Reading the interface of a glycosyltransferase minibinder

The target is a glycosyltransferase from Bradyrhizobium, or possibly one domain of it. The site is a surface of helices and loops that mixes aromatic, aliphatic and charged side chains.

Target sequence: MTAWEDRLEQRLGAHDRFRVGLVWAGNPDHKNDHNRSMTLHTLAPLLDCDAQFVSLQKGVRDQDRAFLAERRDIVDLTEHLTDFSETAALISCLDLVITIDTSVAHLAGALAAPVWTLLPFNPDWRWLLERDDSPWYRSMRLFRQTTRGDWASVVEEVRRELEKQVTD

Starting binder, a 72-residue miniprotein: MIKLIVKFVKLLMKAQGIYDEIEPGDKELLLELMVEQNKEDAKDPEFQKEILEYIPDEIKEELEEVIKEINQ

A model of the two together, with the target as the first chain:
């Protein structure tokens, strides 16, 4: 049993429920940050699903900090995520990663871990405009805004798909 | 052949635009993982064709040269 498996077992119990890692915001200094990032409040409807949620969000923004601290339905062990090696180990203990277009999406994809990537209306060229898969990462599924800035509709689509995963 | 595949993947990482968001040590791990995942795809003519369709023009010529060497 790895150190991350032990750590998660202590916080979540045995791995008999679906575990989902979450990233909702990128680097605020990124020139496309305003399009690719959302608030935790906007993502929160996803937390109603019958799954265990683990934050992969390094560097929580001020607007999300109080909201995250009040939640009991997201486990935050990100103080242990000191480099990609640690993040990769944590991802390997999860059943799914749900992330916006950040380095975590690429790490999960490179690990061939199941990952759902949430894309803005005009995503980066590598996500290809008319497909829901990635030629770079076989384990990746894409969820796209169909209306600029409308994360709520994307989150609802993702919530519905996650319910299918957890009710099976 | 490995050196050519590494060069191929480095060009893809440069094109993706996330390279500057990642710490130097993390770049090495990501590169290793991507090389392992893509080593057969980098040699696949259909994958090569698809990637060239979407790669930015400033990287395309260099990538075509690497692909030519891979196919030799």

All structures and binding effects here are computed, not measured. Each step makes a few replacements in the baseline, the best design so far. Replaced residues always belong to the binder, and the residues they touch belong to the target.

1. The starting binder has no reliable pose, so Gln16 in helix 1 and Met34 in helix 2 have no assignable contacts. Is Q16L+M34K predicted to retain less affinity than this baseline? No, it holds far more and becomes the baseline. Leu16 packs on Trp136, and its backbone hydrogen-bonds to Arg126. Lys34 lies against Ala110 and Tyr137 and hydrogen-bonds to the Trp136 backbone. Together they probably anchor two helices around the tryptophan.

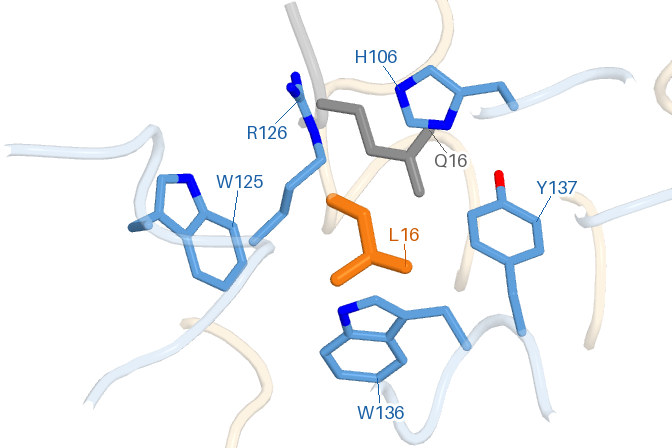
Q16L, old side chain gray and new orange, with the target's His106, Trp125, Arg126, Trp136 and Tyr137 in blue. These views use one predicted model apiece and draw its polar contacts as dashes; the text goes by what most predictions agree on, which may be fewer bonds.

2. Loop residue Glu21 forms salt bridges with Arg36 and Arg126, though close to the acidic Asp101 and Asp124. Leu30 grazes His106, Leu107 and Ala110, and Phe47 in helix 3 brushes Pro135. Imagine E21N+L30E+F47H: how would its predicted affinity compare? It is far lower, and the baseline stays. No reliable pose remains, plausibly because the salt bridges go and a charge arrives beside nonpolar surface.

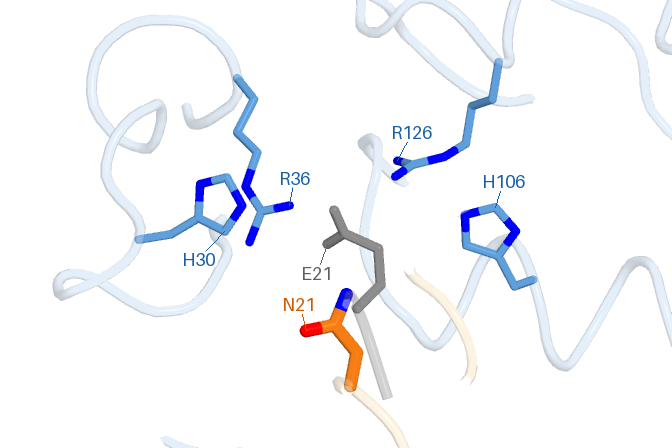
E21N with the target's His30, Arg36, His106 and Arg126.

3. Loop residue Ile22 rests on Phe84 and Ser103, and Leu33 in helix 2 on Ala110 and Leu111. True or false: I22F+L33D would cost predicted binding? True, much is lost, and the variant is dropped. The model cannot place it with confidence. Aspartate likely suits the nonpolar patch poorly, and phenylalanine may fit badly too.

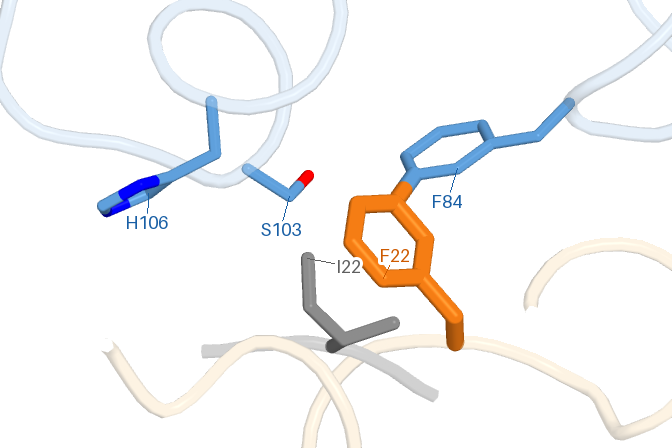
I22F with the target's Phe84, Ser103 and His106.

4. Loop residue Ile18 touches His106, and Leu29 in helix 2 touches Phe84 and Ser85. Gln37, further along, packs on Ala110 and hydrogen-bonds to the backbone of Gly109 and Ala110. Does I18M+L29I+Q37N strengthen, weaken or preserve binding? It roughly preserves it, by this estimate, so the baseline stands. Met18 and Ile29 keep the same partners. Asn37 trades its hydrogen bonds for contact with Leu111, while the binder's Asp44 gains a salt bridge to Arg138. Gains and losses may cancel.

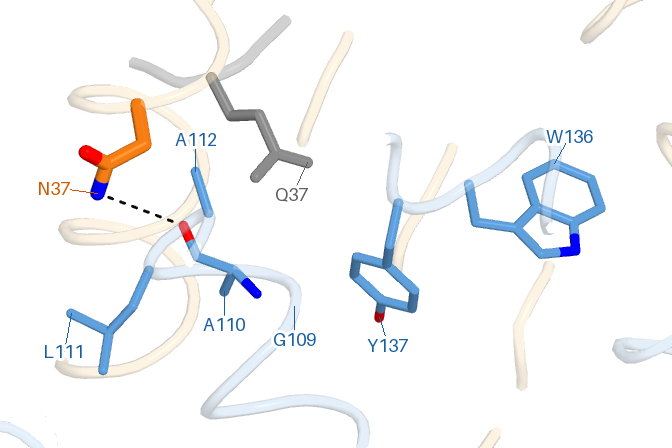
Q37N with the target's Gly109, Ala110, Leu111 and Ala112.

5. Gln37 still holds the target's backbone, Phe47 only skims Pro135, and Glu50 in helix 3 pairs with Arg131 and packs on Pro135. Is Q37N+F47Y+E50D expected to retain less affinity? No, it holds more, and all three replacements carry forward. Tyr47 hydrogen-bonds to the Pro135 backbone and packs on Arg138. Asn37 bonds to the Ala110 backbone and touches Leu111, and Asp50 keeps the glutamate's contacts. Tyrosine's added hydroxyl is a plausible contributor, though nothing isolates it.

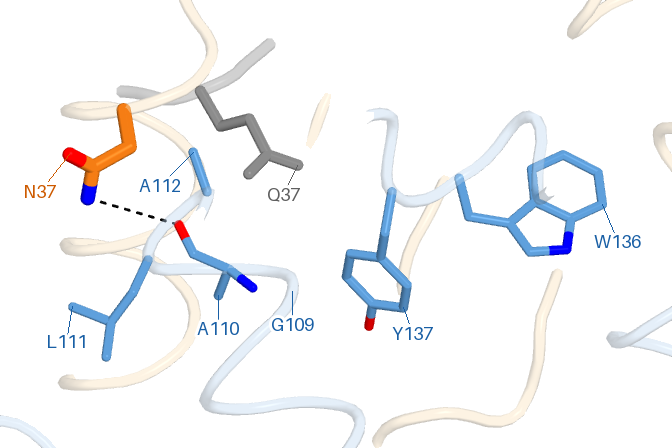
Q37N with the target's Ala110, Leu111, Trp136 and Tyr137.

6. Asn37 now meets Ala110 and Leu111, and loop residue Pro56 sits against Trp125. How would the predicted affinity of N37L+P56F compare? It is much lower, and neither replacement is kept. There is no dependable pose. Leucine has no side-chain hydrogen bond to offer, and exchanging a rigid proline for phenylalanine may disturb the loop.

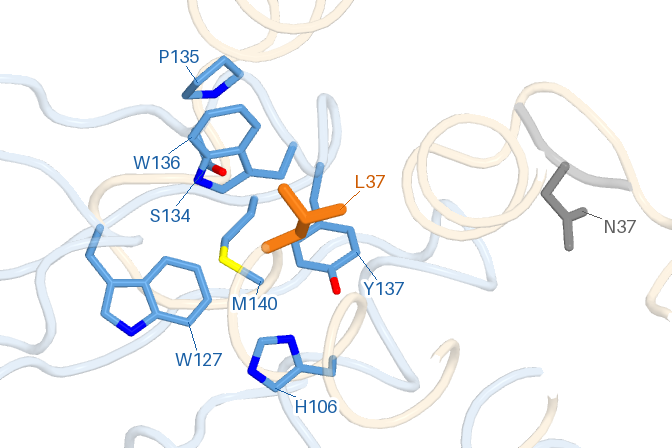
N37L, laid onto the baseline's pose, with the target's Pro135, Trp136 and Tyr137.

7. Ile18 contacts His106, and Asn37 bonds to the Ala110 backbone. True or false: I18V+N37L would cost some modelled binding? True, binding falls and the baseline remains. Val18 still reaches His106, while Leu37 shifts to Tyr137 and Arg138. The binder's Gly17 loses its backbone hydrogen bond to Arg126, suggesting a less favorable seating. Since a pose survives here, P56F may have added to the previous loss.

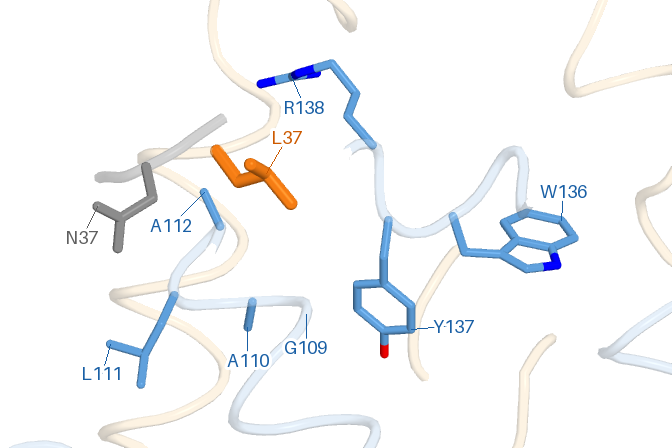
N37L with the target's Ala110, Leu111, Tyr137 and Arg138.

8. Ile18 lies on His106, Ile22 on Phe84 and Ser103, and Asp50 pairs with Arg131. What is your best estimate for I18Y+I22Y+D50K: stronger, weaker or unchanged binding? Weaker, by the prediction, so it is set aside. Both tyrosines keep the old partners, and Tyr18 adds a hydrogen bond to Tyr137. Lys50 finds Asp133 but sits near the like-charged Arg131. That repulsion or the bulky rings may outweigh the new bonds.

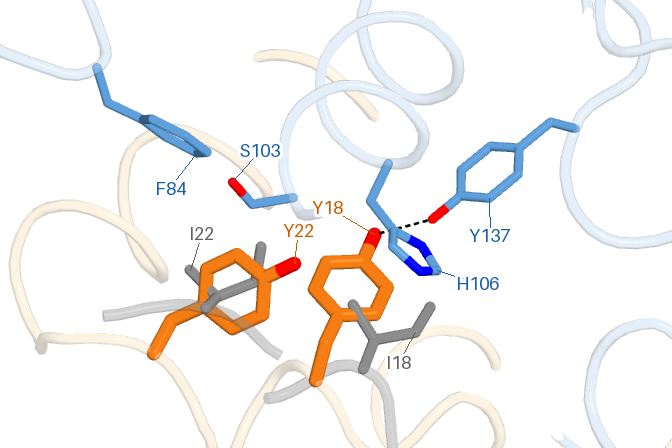
I18Y+I22Y with the target's Phe84, Ser103, His106 and Tyr137.

9. Ile22 packs on Phe84 and Ser103, and Asp41 in helix 2 forms a salt bridge with Arg138. Does I22H+D41R retain less predicted affinity? Yes, far less, and the baseline holds. No convincing pose emerges. Arginine facing arginine probably turns attraction into repulsion, and the more polar histidine may share the blame.

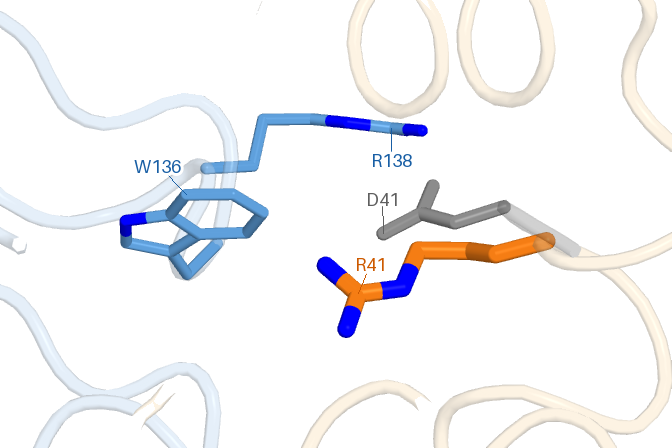
D41R with the target's Trp136 and Arg138.

10. Glu21 bridges Arg36 and Arg126, and Asp50 pairs with Arg131. Picture a binder differing only by E21A+D50Y: where would its computed affinity fall? Below the baseline, which stays. Ala21 barely reaches Ser103 and His106, and Tyr50 offers Arg131 a hydrogen bond in place of a salt bridge. Losing both charges likely costs more than is gained by moving an acid away from the target's Asp124.

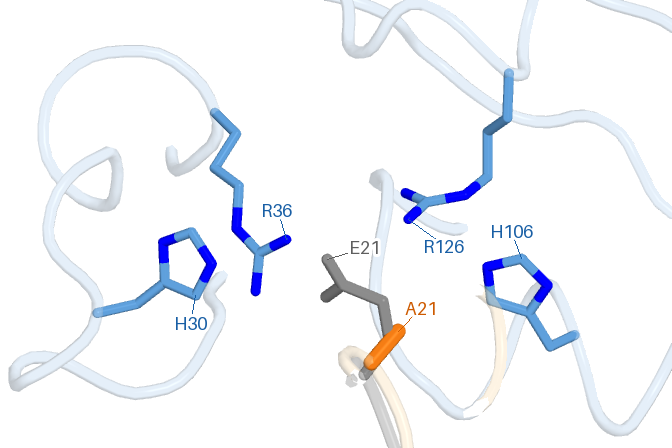
E21A with the target's His30, Arg36, His106 and Arg126.

11. In helix 3, Tyr47 engages Pro135 and Arg138, and Ile51 covers Pro135 and Trp136. True or false: Y47W+I51S would cost predicted binding? True, and the pair is discarded. Trp47 reproduces the tyrosine's contacts, but Ser51 hardly touches its partners, and the binder's Tyr54 leaves Trp136. Lost nonpolar cover is the likelier cause.

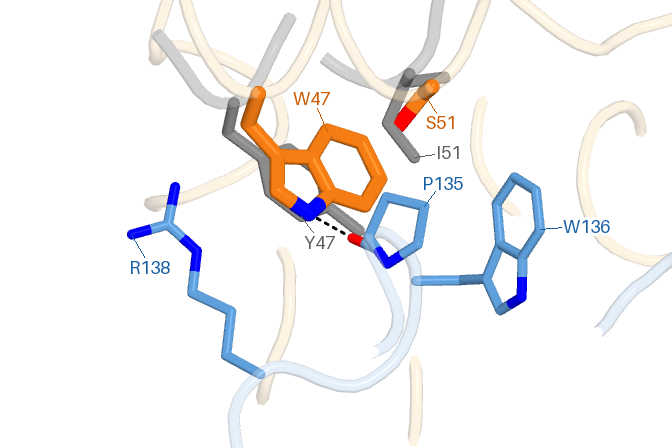
Y47W+I51S with the target's Pro135, Trp136 and Arg138.

12. Glu21 holds its two arginines, loop residue Asp44 pairs with Arg138, and Tyr54 in helix 3 lies on Leu128 and Trp136. Would E21N+D44Q+Y54N strengthen, weaken or preserve binding? It greatly weakens it, by this estimate, and is not kept. The pose becomes uncertain, probably because three salt bridges and an aromatic contact are removed together.

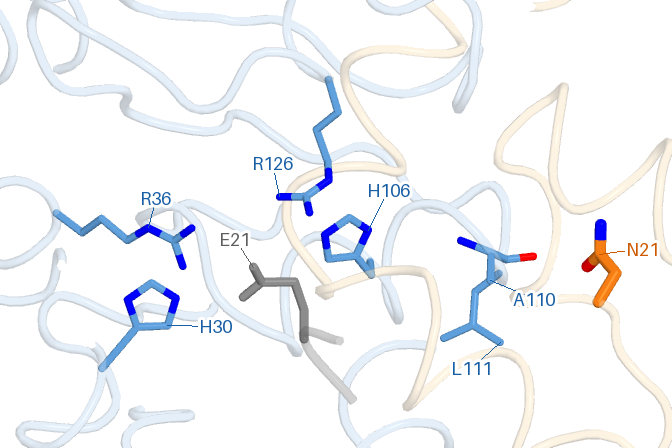
E21N, laid onto the baseline's pose, with the target's His30, Arg36, His106 and Arg126.

13. Ile22 sits on Phe84 and Ser103, and Leu33 on Ala110 and Leu111. Is I22L+L33R modelled to retain less affinity? Yes, much less, leaving the baseline in place. No trustworthy pose is found. Together with step 3, this suggests the patch facing position 33 disfavors either charge, although position 22 changes both times.

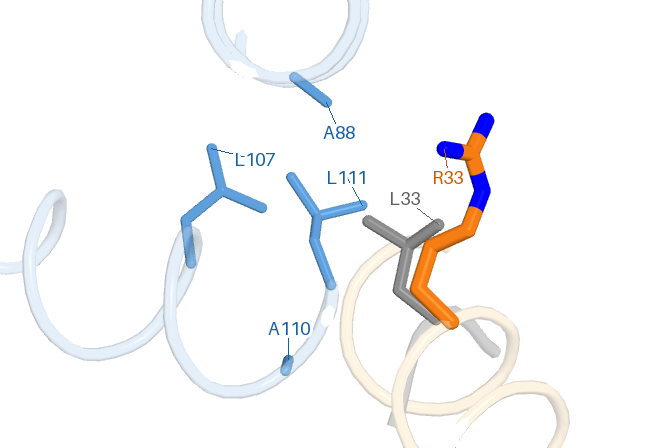
L33R with the target's Ala88, Leu107, Ala110 and Leu111.

14. Leu12 in helix 1 touches Trp136, and Asp26 in helix 2 touches Phe84. How would the predicted affinity of L12I+D26E compare? It is far higher, and this becomes the baseline. Both new residues keep the same partners, but the binder's Val9, Met13 and Lys34 now also pack on Trp136. Its Tyr54 leaves that ring, Asn37 loses its hydrogen bond, and Asp50 its salt bridge. Closer enclosure of the tryptophan by helix 1 may explain the gain, though neither replacement can be credited alone.

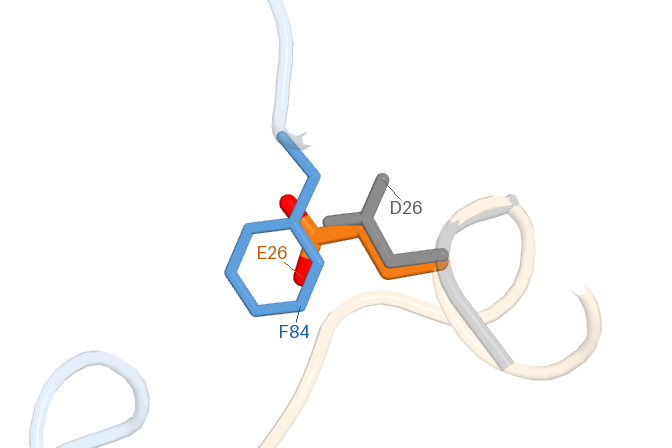
D26E with the target's Phe84.

15. Ile22 now rests on Ser103, Leu33 on Ala110 and Leu111, and Asp41 pairs with Arg138. True or false: I22H+L33A+D41A would cost computed binding? True, a great deal, so the baseline stays. His22 touches Phe84 and Ser103, and both alanines keep their neighbors, but the Asp41 salt bridge disappears. The binder's Val9, Ile12 and Met13 all leave Trp136, which may matter as much as the local changes.

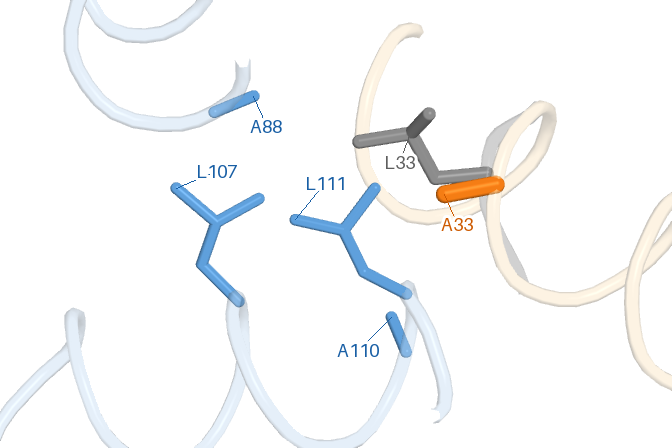
L33A with the target's Ala88, Leu107, Ala110 and Leu111.

16. Ile18 packs on His106, and Leu33 on Ala110 and Leu111. Would you expect I18L+L33A to strengthen, weaken or preserve binding? It is predicted to weaken it sharply and is dropped. The local partners persist, yet the same three helix 1 residues leave Trp136. Alanine may be too small to seat the binder as leucine does.

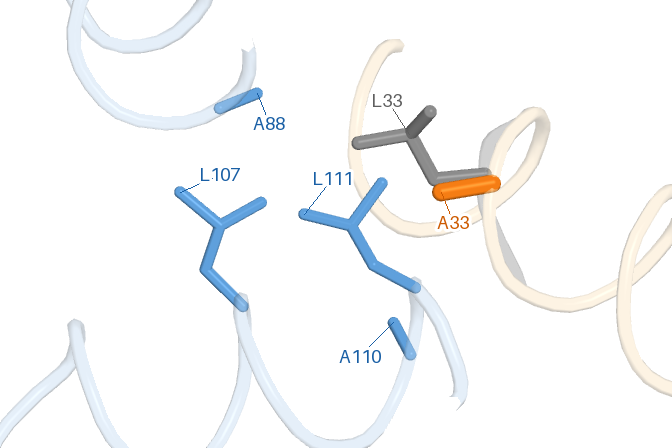
L33A with the target's Ala88, Leu107, Ala110 and Leu111.

17. Ile18 meets His106, and Ile22 meets Ser103. Does I18L+I22H retain less predicted affinity? Yes, far less, and the baseline is unchanged. Leu18 keeps His106 and His22 adds Phe84, so local contacts do not explain the loss. Once more, the three helix 1 residues release Trp136, suggesting that this loop helps position the helix.

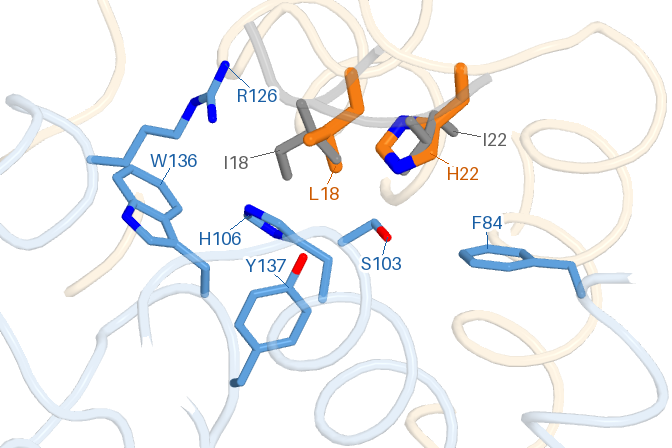
I18L+I22H with the target's Phe84, Ser103, His106 and Trp136.

The best design comes from step 14 and carries L12I+Q16L+D26E+M34K+Q37N+F47Y+E50D. It has a confidently modelled interface and is predicted to bind far better than the start.

Final sequence: MIKLIVKFVKLIMKALGIYDEIEPGEKELLLELKVENNKEDAKDPEYQKDILEYIPDEIKEELEEVIKEINQ

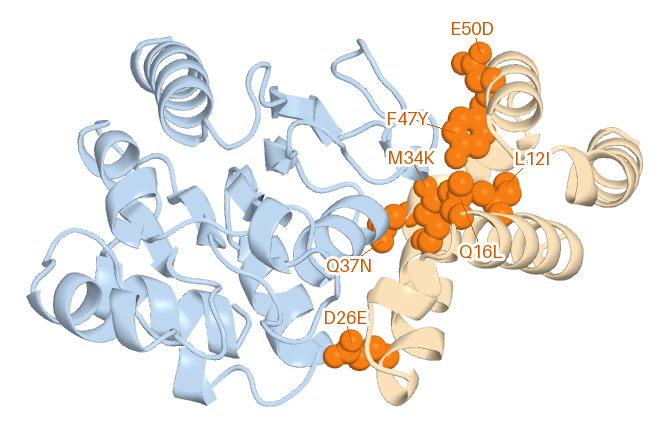
The final complex, target pale blue and binder pale orange, with side chains that differ from the start as orange spheres.

For this target, the predictions favor enclosing its Trp136 with the binder's nonpolar Val9, Ile12, Met13, Leu16 and Ile51, helped by Lys34 and Tyr47. They favor binder leucines at 30 and 33 against the target's Ala110 and its neighboring leucines, and isoleucines at 18 and 22 against its His106 and Ser103. Binder acids suit position 21, facing the target's Arg36 and Arg126, and positions 41 and 44, facing its Arg138. The binder's Asn37, Tyr54 and Pro56 also seem worth keeping.

The predictions disfavor charge at binder positions 30 and 33, small side chains at 33 and 51, leucine at 37, and neutralizing or reversing those acids. Every variant that replaces Ile22 also fares worse in the models. Because replacements always come in groups, each of these preferences is an inference.